Substitutions in a minibinder against an SRPBCC family protein from Catenulispora rubra

The starting design is a 65-residue minibinder that lays two helices and their connecting loop against the target, an SRPBCC family protein from Catenulispora rubra. Nothing was tested at the bench: all structures and binding effects are model predictions.

Target sequence: MPTIHLTETTTATPEQFLAGLTDFGPGRQELFGNSSDKYLKVHETGPTSADVTEGSNGIWERLKYDWSDPRHVTMTTIDSNTWGGRSGHTYTLTPQADGTTQLTVDVVREGKNFKGKAVGLLVGSIGKGVLRKALKNTIKAVEARNRPHGDTA

Starting design: MTLEELKALREYLFNKMHPILQEVTKKIYTMSDKSFMAHHNRFMELDVIFRKVKKQIAEIEAALQ

Co-folded model of the target and the binder:
Amino acid sequence: MPTIHLTETTTATPEQFLAGLTDFGPGRQELFGNSSDKYLKVHETGPTSADVTEGSNGIWERLKYDWSDPRHVTMTTIDSNTWGGRSGHTYTLTPQADGTTQLTVDVVREGKNFKGKAVGLLVGSIGKGVLRKALKNTIKAVEARNRPHGDTA
Amino acid sequence: MTLEELKALREYLFNKMHPILQEVTKKIYTMSDKSFMAHHNRFMELDVIFRKVKKQIAEIEAALQ
């Protein structure tokens, strides 16, 4: 089972990063390259939940988001043209003593069919690198969106 | 190879492999089995080296701890 586990650090607060994760409005693709605006469909939202379809590059998945614990966001793949089984994402947002936030991301990809399994094999090789680069871009975008205003040198 | 050279090679290999994955992903539902196997084989040739480079980097970094 291809499971990707990443840890990164951001100057964004857990609340700022969560706001980015749960912003399903137009322009979400600027934060998340895997959530192209042409694939994005919001089916339902609640105070701590969402049901959305996201995708890019010909692959889409319908994700059920749950952030009832705002430090632990889960995204369960409930339908996809490629991913099935226990596929999903989990973000854990841990505030640090120095004021930064540690981001822990876990991604499970289980191929739904022959083609999904074929893609999954290639993802098993470089997928951690792809996800790390994507996460770093997301961090930069969230940080830029929340840059402190004032006399910071 | 030095650690710096190995990291540069890892990045080079990643940059060659990533477009192949993107092409397969984009076309997986339309490409022929023959085309898929050609992409897969090219990817796997790079992957053999990529895995070795990652292993060497991990070994050197562990030794520096």

The binder's Phe14, Met17, His18, Leu21 and Val24 in helix 1, with Phe36, Phe43 and Phe50 in helix 2, cover a largely nonpolar helical surface running from target Ala118 to Lys133. Binder Glu11 forms a salt bridge with target Lys133, and binder Asp47 hydrogen-bonds to target Ser125. In the binder's loop, Ile28 and Tyr29 reach target Asn81, Thr82, Lys115 and Val119. Each mutant is made from the running best, initially this design, and compared with it.

1. I28K+Y29E has a neutral predicted effect. In the binder's loop, Lys28 keeps the backbone hydrogen bond to target Lys115 and trades packing on Lys115 and Val119 for a hydrogen bond to Thr82. Glu29 only grazes target Asn81, where tyrosine was hydrogen-bonded. Gains and losses may cancel, and the starting design remains the running best.

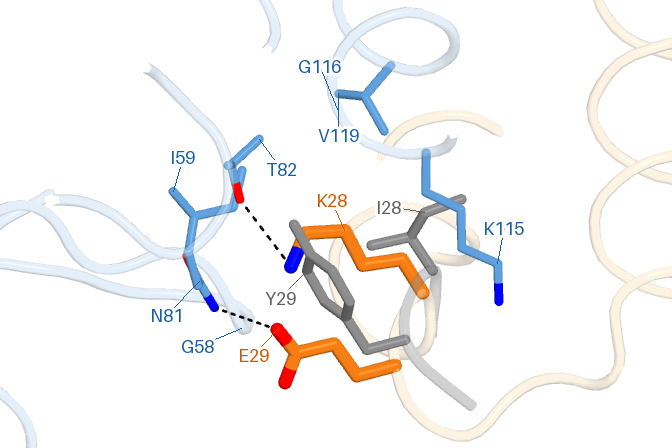
I28K+Y29E near target Asn81, Thr82 and Lys115, with old side chains gray, new ones orange and target residues blue. In every panel, a dashed line is a polar contact in that particular model; a bond that most other predictions lack is treated as absent in the text.

2. For V24R, the predicted effect is negative. The helix 1 arginine still lies against target Leu122 and adds a hydrogen bond to the backbone of Ala118. That bond may not repay the cost of bringing a charge onto a nonpolar surface, and Val24 stays.

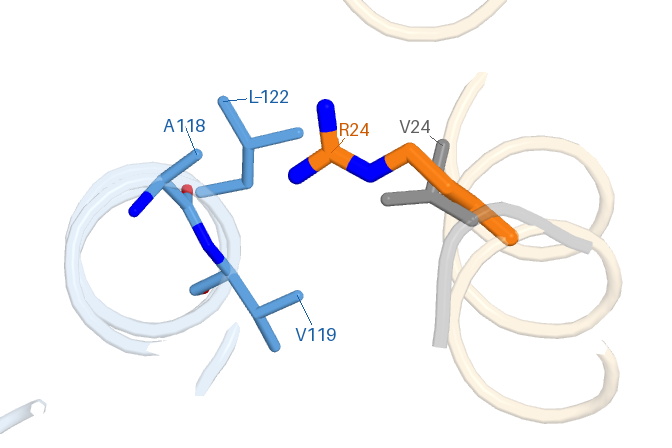
V24R with target Ala118, Val119 and Leu122.

3. I28V+Y29F+F43Y is predicted to have a strongly negative effect. The complex cannot be modelled reliably, so the new contacts are unknown. Phe29 lacks the hydroxyl that tyrosine offered near target Asn81 and Thr82, while Tyr43 brings one toward Leu122 and Ile126. No single substitution can be blamed, and none is kept.

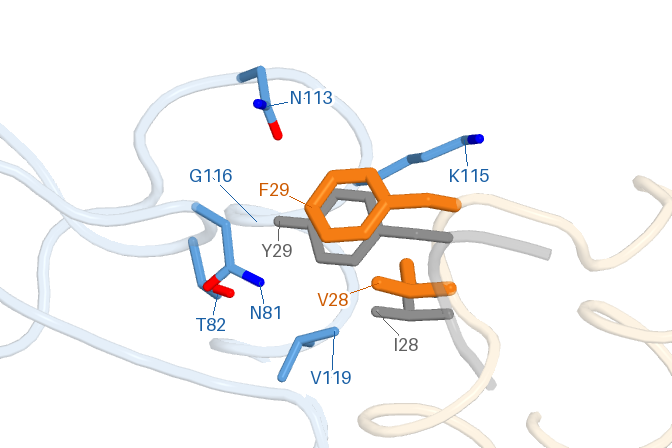
I28V and Y29F with target Asn81, Thr82, Lys115 and Val119.

4. With V24P+F43Y, the predicted effect is strongly negative, and the binder's placement is again uncertain. Both original residues packed against target Leu122. Proline lacks the amide hydrogen a helix needs and may distort helix 1, although Tyr43 could also be responsible. The pair is dropped.

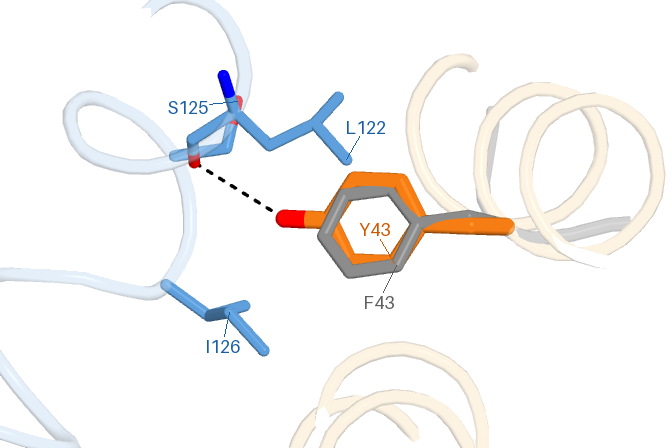
F43Y with target Leu122, Ser125 and Ile126.

5. F14L+L21K gives a strongly negative predicted effect, leaving no dependable model of the complex. In helix 1, Phe14 covered the target from Ile126 to Lys133, and Leu21 lay on Leu122, Val123 and Ile126. Shrinking the first and charging the second plausibly undermines the hydrophobic center of the interface. Neither is retained.

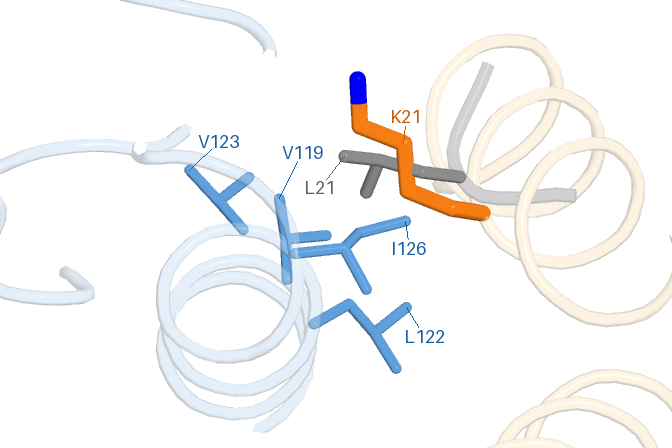
L21K with target Val119, Leu122, Val123 and Ile126.

6. The predicted effect of M31E is strongly positive. Met31, in the binder's loop, had no stable contact, whereas Glu31 hydrogen-bonds through its backbone to target Lys115. Binder Asp33 gains a salt bridge to that lysine, Tyr29 bonds to target Asn113, and Ile28 moves from target Val119 to Ile59. The benefit seems indirect, perhaps from a resettled loop and added negative charge in the region of Lys115. This mutant becomes the running best.

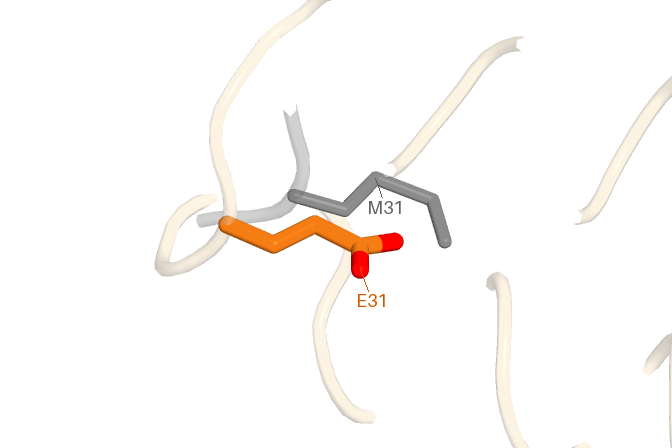
M31E, with no target residue near enough to be drawn.

7. F43Y+D47E has a strongly negative predicted effect. In helix 2, Tyr43 gains hydrogen bonds to target Ser125 and the backbone of Leu122, while the longer Glu47 touches Ser125 without the bond aspartate made. Every mutant containing Tyr43 has fared badly, suggesting that its hydroxyl fits poorly, but it has never been tried alone. Both are discarded.

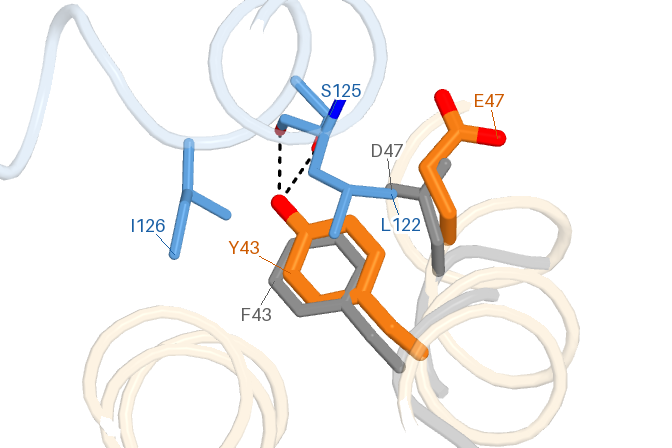
F43Y+D47E with target Leu122, Ser125 and Ile126.

8. For V24L+D47P, the predicted effect is strongly negative. Leu24 hardly reaches target Leu122, and Pro47 loses the hydrogen bond to Ser125. Binder Phe36 and Phe43 also lose packing, as might follow if proline bends helix 2. The running best is unchanged.

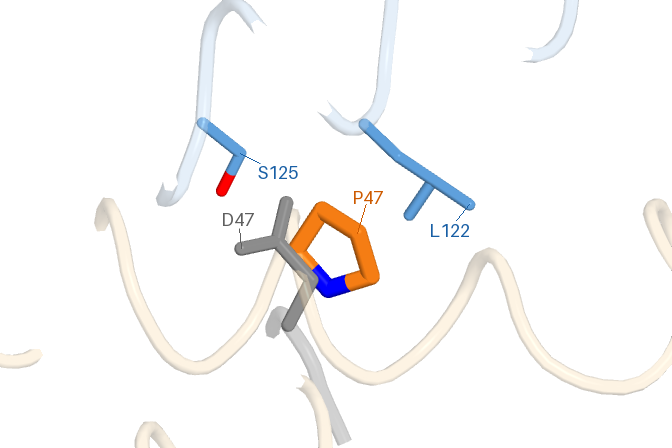
D47P with target Leu122 and Ser125.

9. K26R+F50Y leaves predicted binding about the same. Late in helix 1, Arg26 loses the backbone-to-backbone hydrogen bond with target Asn57. In helix 2, Tyr50 rests on target Ile126 as phenylalanine did, so the preserved ring appears sufficient. The pair is not adopted.

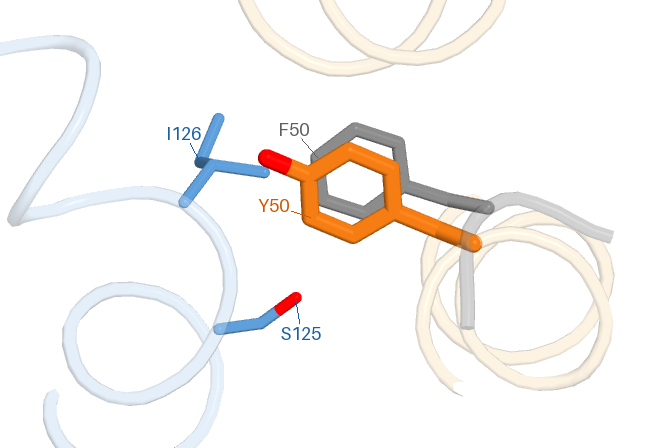
F50Y with target Ser125 and Ile126.

10. T25H+F43I is neutral in its predicted effect. His25, in helix 1, keeps target Ile59 and also reaches Val119, while the smaller Ile43 retains only Leu122. New contacts from binder His40 and Met44 may offset the lost aromatic packing. Neither substitution is carried forward.

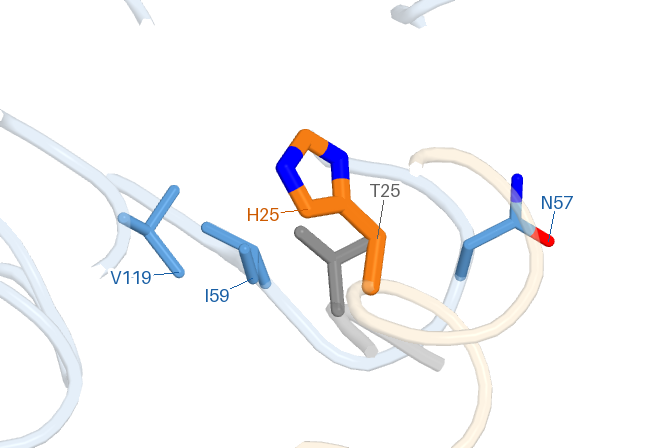
T25H with target Asn57, Ile59 and Val119.

11. Y29H+F50Y produces a negative predicted effect. His29 still hydrogen-bonds to target Asn81 and Thr82 but no longer to Asn113, and Tyr50 stays on Ile126. Since Tyr50 was tolerated in mutant 9, histidine is the likelier cause, though it is not isolated. Both are set aside.

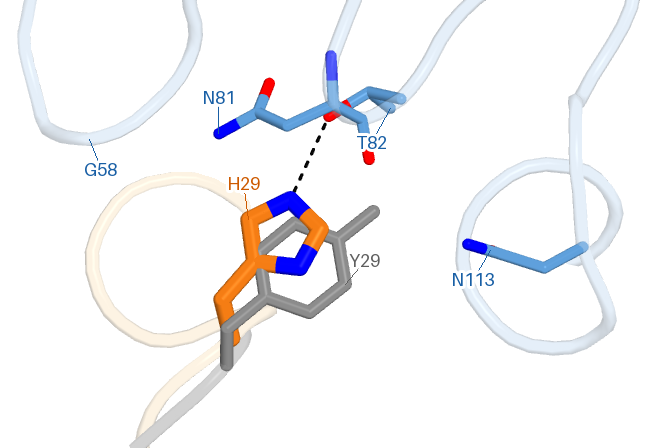
Y29H with target Asn81, Thr82 and Asn113.

12. The predicted effect of I49V is neutral. Neither side chain at this helix 2 position makes lasting contact with the target, so removing a methyl group probably matters little, although binder Lys54 gains a bond to the backbone of target Ser125. The running best keeps Ile49.

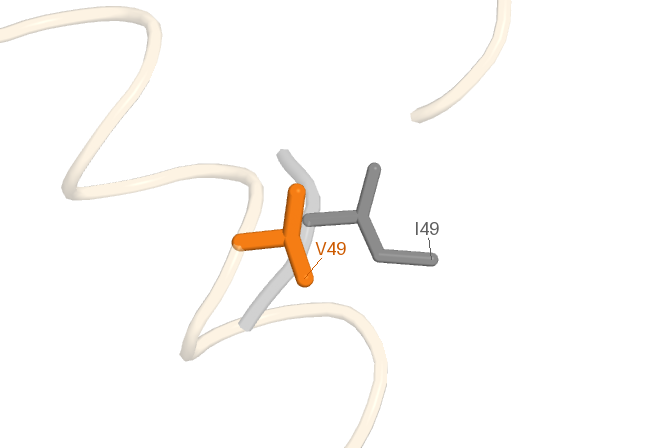
I49V, with no target residue within drawing range.

13. K26S brings no appreciable predicted change. Ser26 preserves the hydrogen bond to target Asn57, which joins the two backbones and so needs no lysine side chain. The substitution is not taken up.

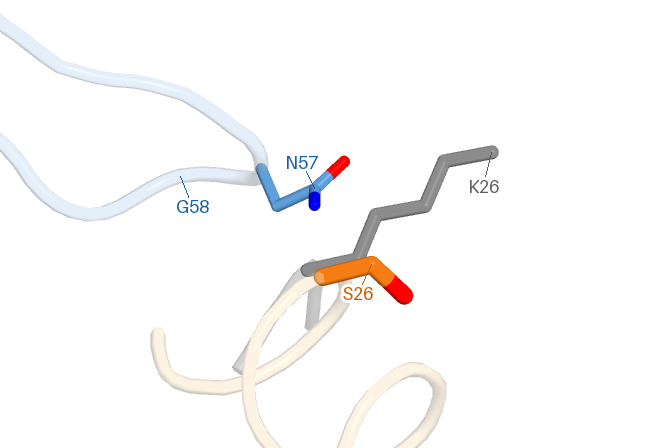
K26S with target Asn57 and Gly58.

14. With F14H+L21D+S32D, the predicted effect is strongly negative. His14 and Asp21 touch the same target residues as before, including Ile126, and Asp32 in the loop stays clear of the target. Polar groups now cover nonpolar surface, probably at a cost in lost hydration, and binder Tyr29 and Glu31 lose their bonds to target Asn113 and Lys115. All three are rejected.

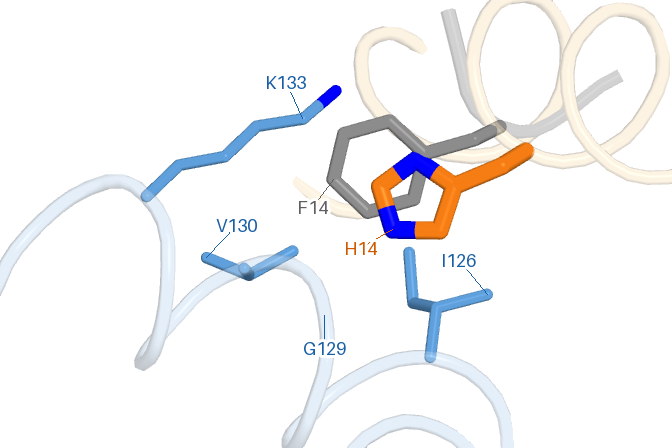
F14H with target Ile126, Gly129, Val130 and Lys133.

15. L21A+V24L+K26H has a neutral predicted effect. Ala21 keeps target Leu122 but loses Ile126, which binder His18 now touches. Leu24 lies on target Leu122, and His26 only brushes Asn57. Position 21 thus seems to accept a small nonpolar residue, and the tolerance of Leu24 points to proline as the problem in mutant 8. The running best stands.

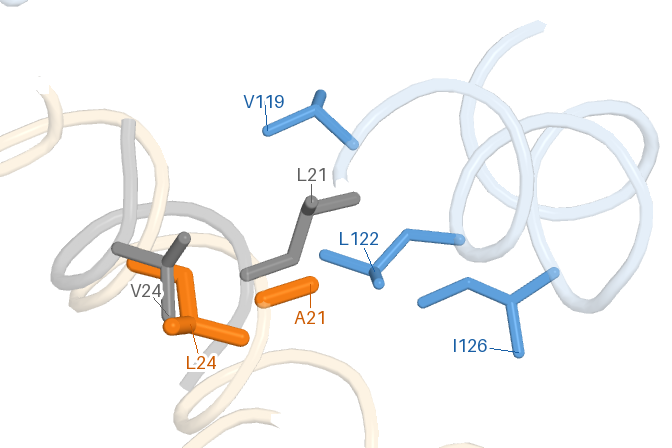
L21A and V24L with target Val119, Leu122 and Ile126.

16. For F50E, the predicted effect is negative. Phenylalanine packed against target Ile126, whereas glutamate scarcely meets it or Ser125. A carboxylate presumably cannot replace the hydrophobic cover that either aromatic ring provided, and Phe50 stays.

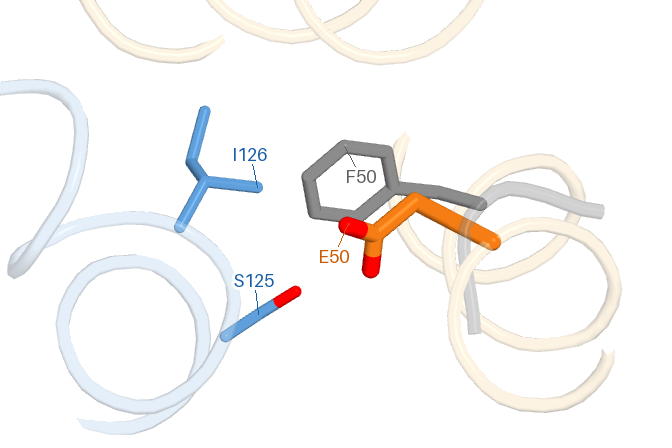
F50E with target Ser125 and Ile126.

17. H40F+I49V gives a positive predicted effect. In helix 2, Phe40 keeps histidine's contacts with target Ala118 and Leu122 and extends to Leu121, while Val49 remains away from the target. Because I49V alone was neutral, the gain probably comes from the more hydrophobic ring on this nonpolar patch. Both enter the running best.

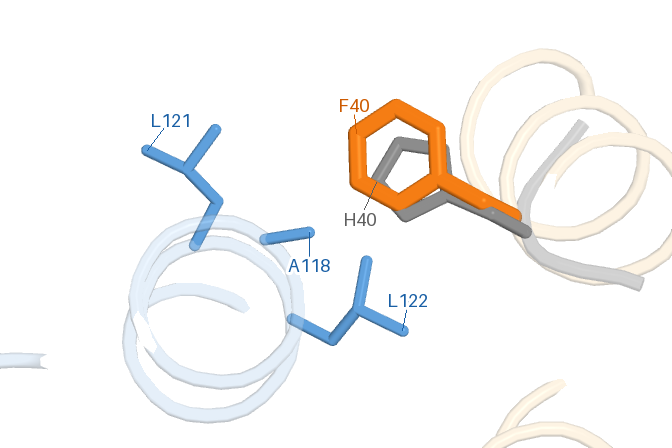
H40F with target Ala118, Leu121 and Leu122.

18. The predicted effect of I28V+Y29E+V49I is positive. Val28 leaves target Ile59 and Lys115 for Asn81, and Glu29 hydrogen-bonds to Trp60 and Asn81, giving up tyrosine's bonds to Thr82 and Asn113. The restored Ile49 makes no stable contact. Binder Thr25 gains a bond to the backbone of target Asn57, and Lys27 gains a backbone bond to Lys115 as Glu31 loses its own. Glu29 made little contact in mutant 1, so its value probably depends on its neighbors. This mutant becomes the running best.

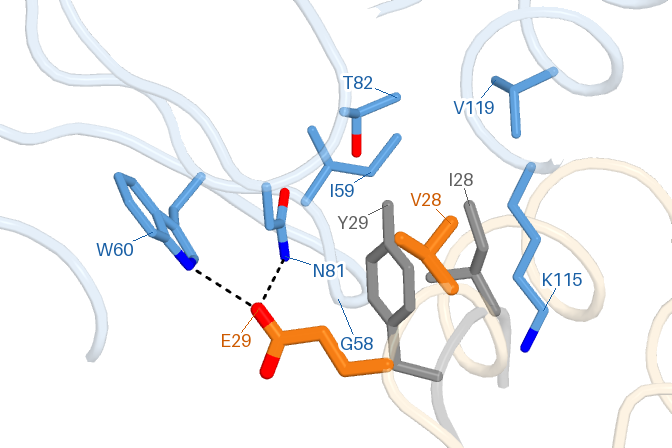
I28V and Y29E with target Ile59, Trp60, Asn81 and Lys115.

The best design overall is mutant 18, which carries I28V+Y29E+M31E+H40F relative to the start. The combined predicted effect is strongly positive, and the interface is modelled with confidence.

Final design: MTLEELKALREYLFNKMHPILQEVTKKVETESDKSFMAHFNRFMELDVIFRKVKKQIAEIEAALQ

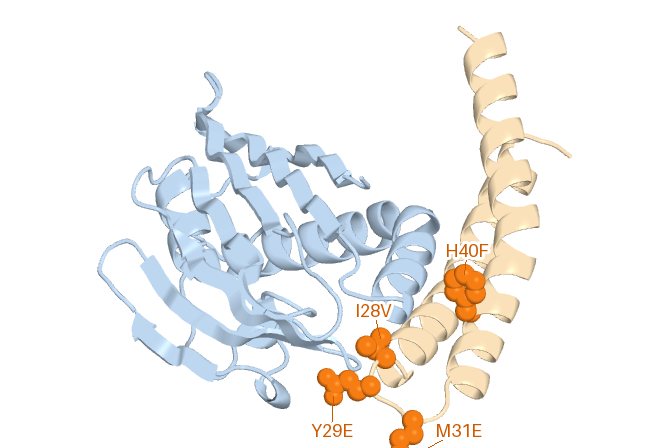
The final complex, with the target pale blue, the binder pale orange and side chains that differ from the start as orange spheres.

The predictions favor a binder that covers the target's helical surface from Ala118 to Val130 with nonpolar side chains. Phenylalanines at binder positions 14, 36, 40 and 43, an aromatic ring at 50, and aliphatic residues at 21 and 24 suit this role. Around that core, the favored design pairs binder Glu11 with target Lys133, Asp33 with Lys115, and Asp47 with Ser125. Its loop is acidic, with Glu31 giving the clearest single predicted gain and Glu29, beside a small Val28, bonding to target Trp60 and Asn81. Binder positions 26 and 49 appear permissive. The predictions disfavor charge at 24 or 50 and, on evidence from combined substitutions only, charge at 21, leucine or histidine at 14, tyrosine at 43 and proline within either helix.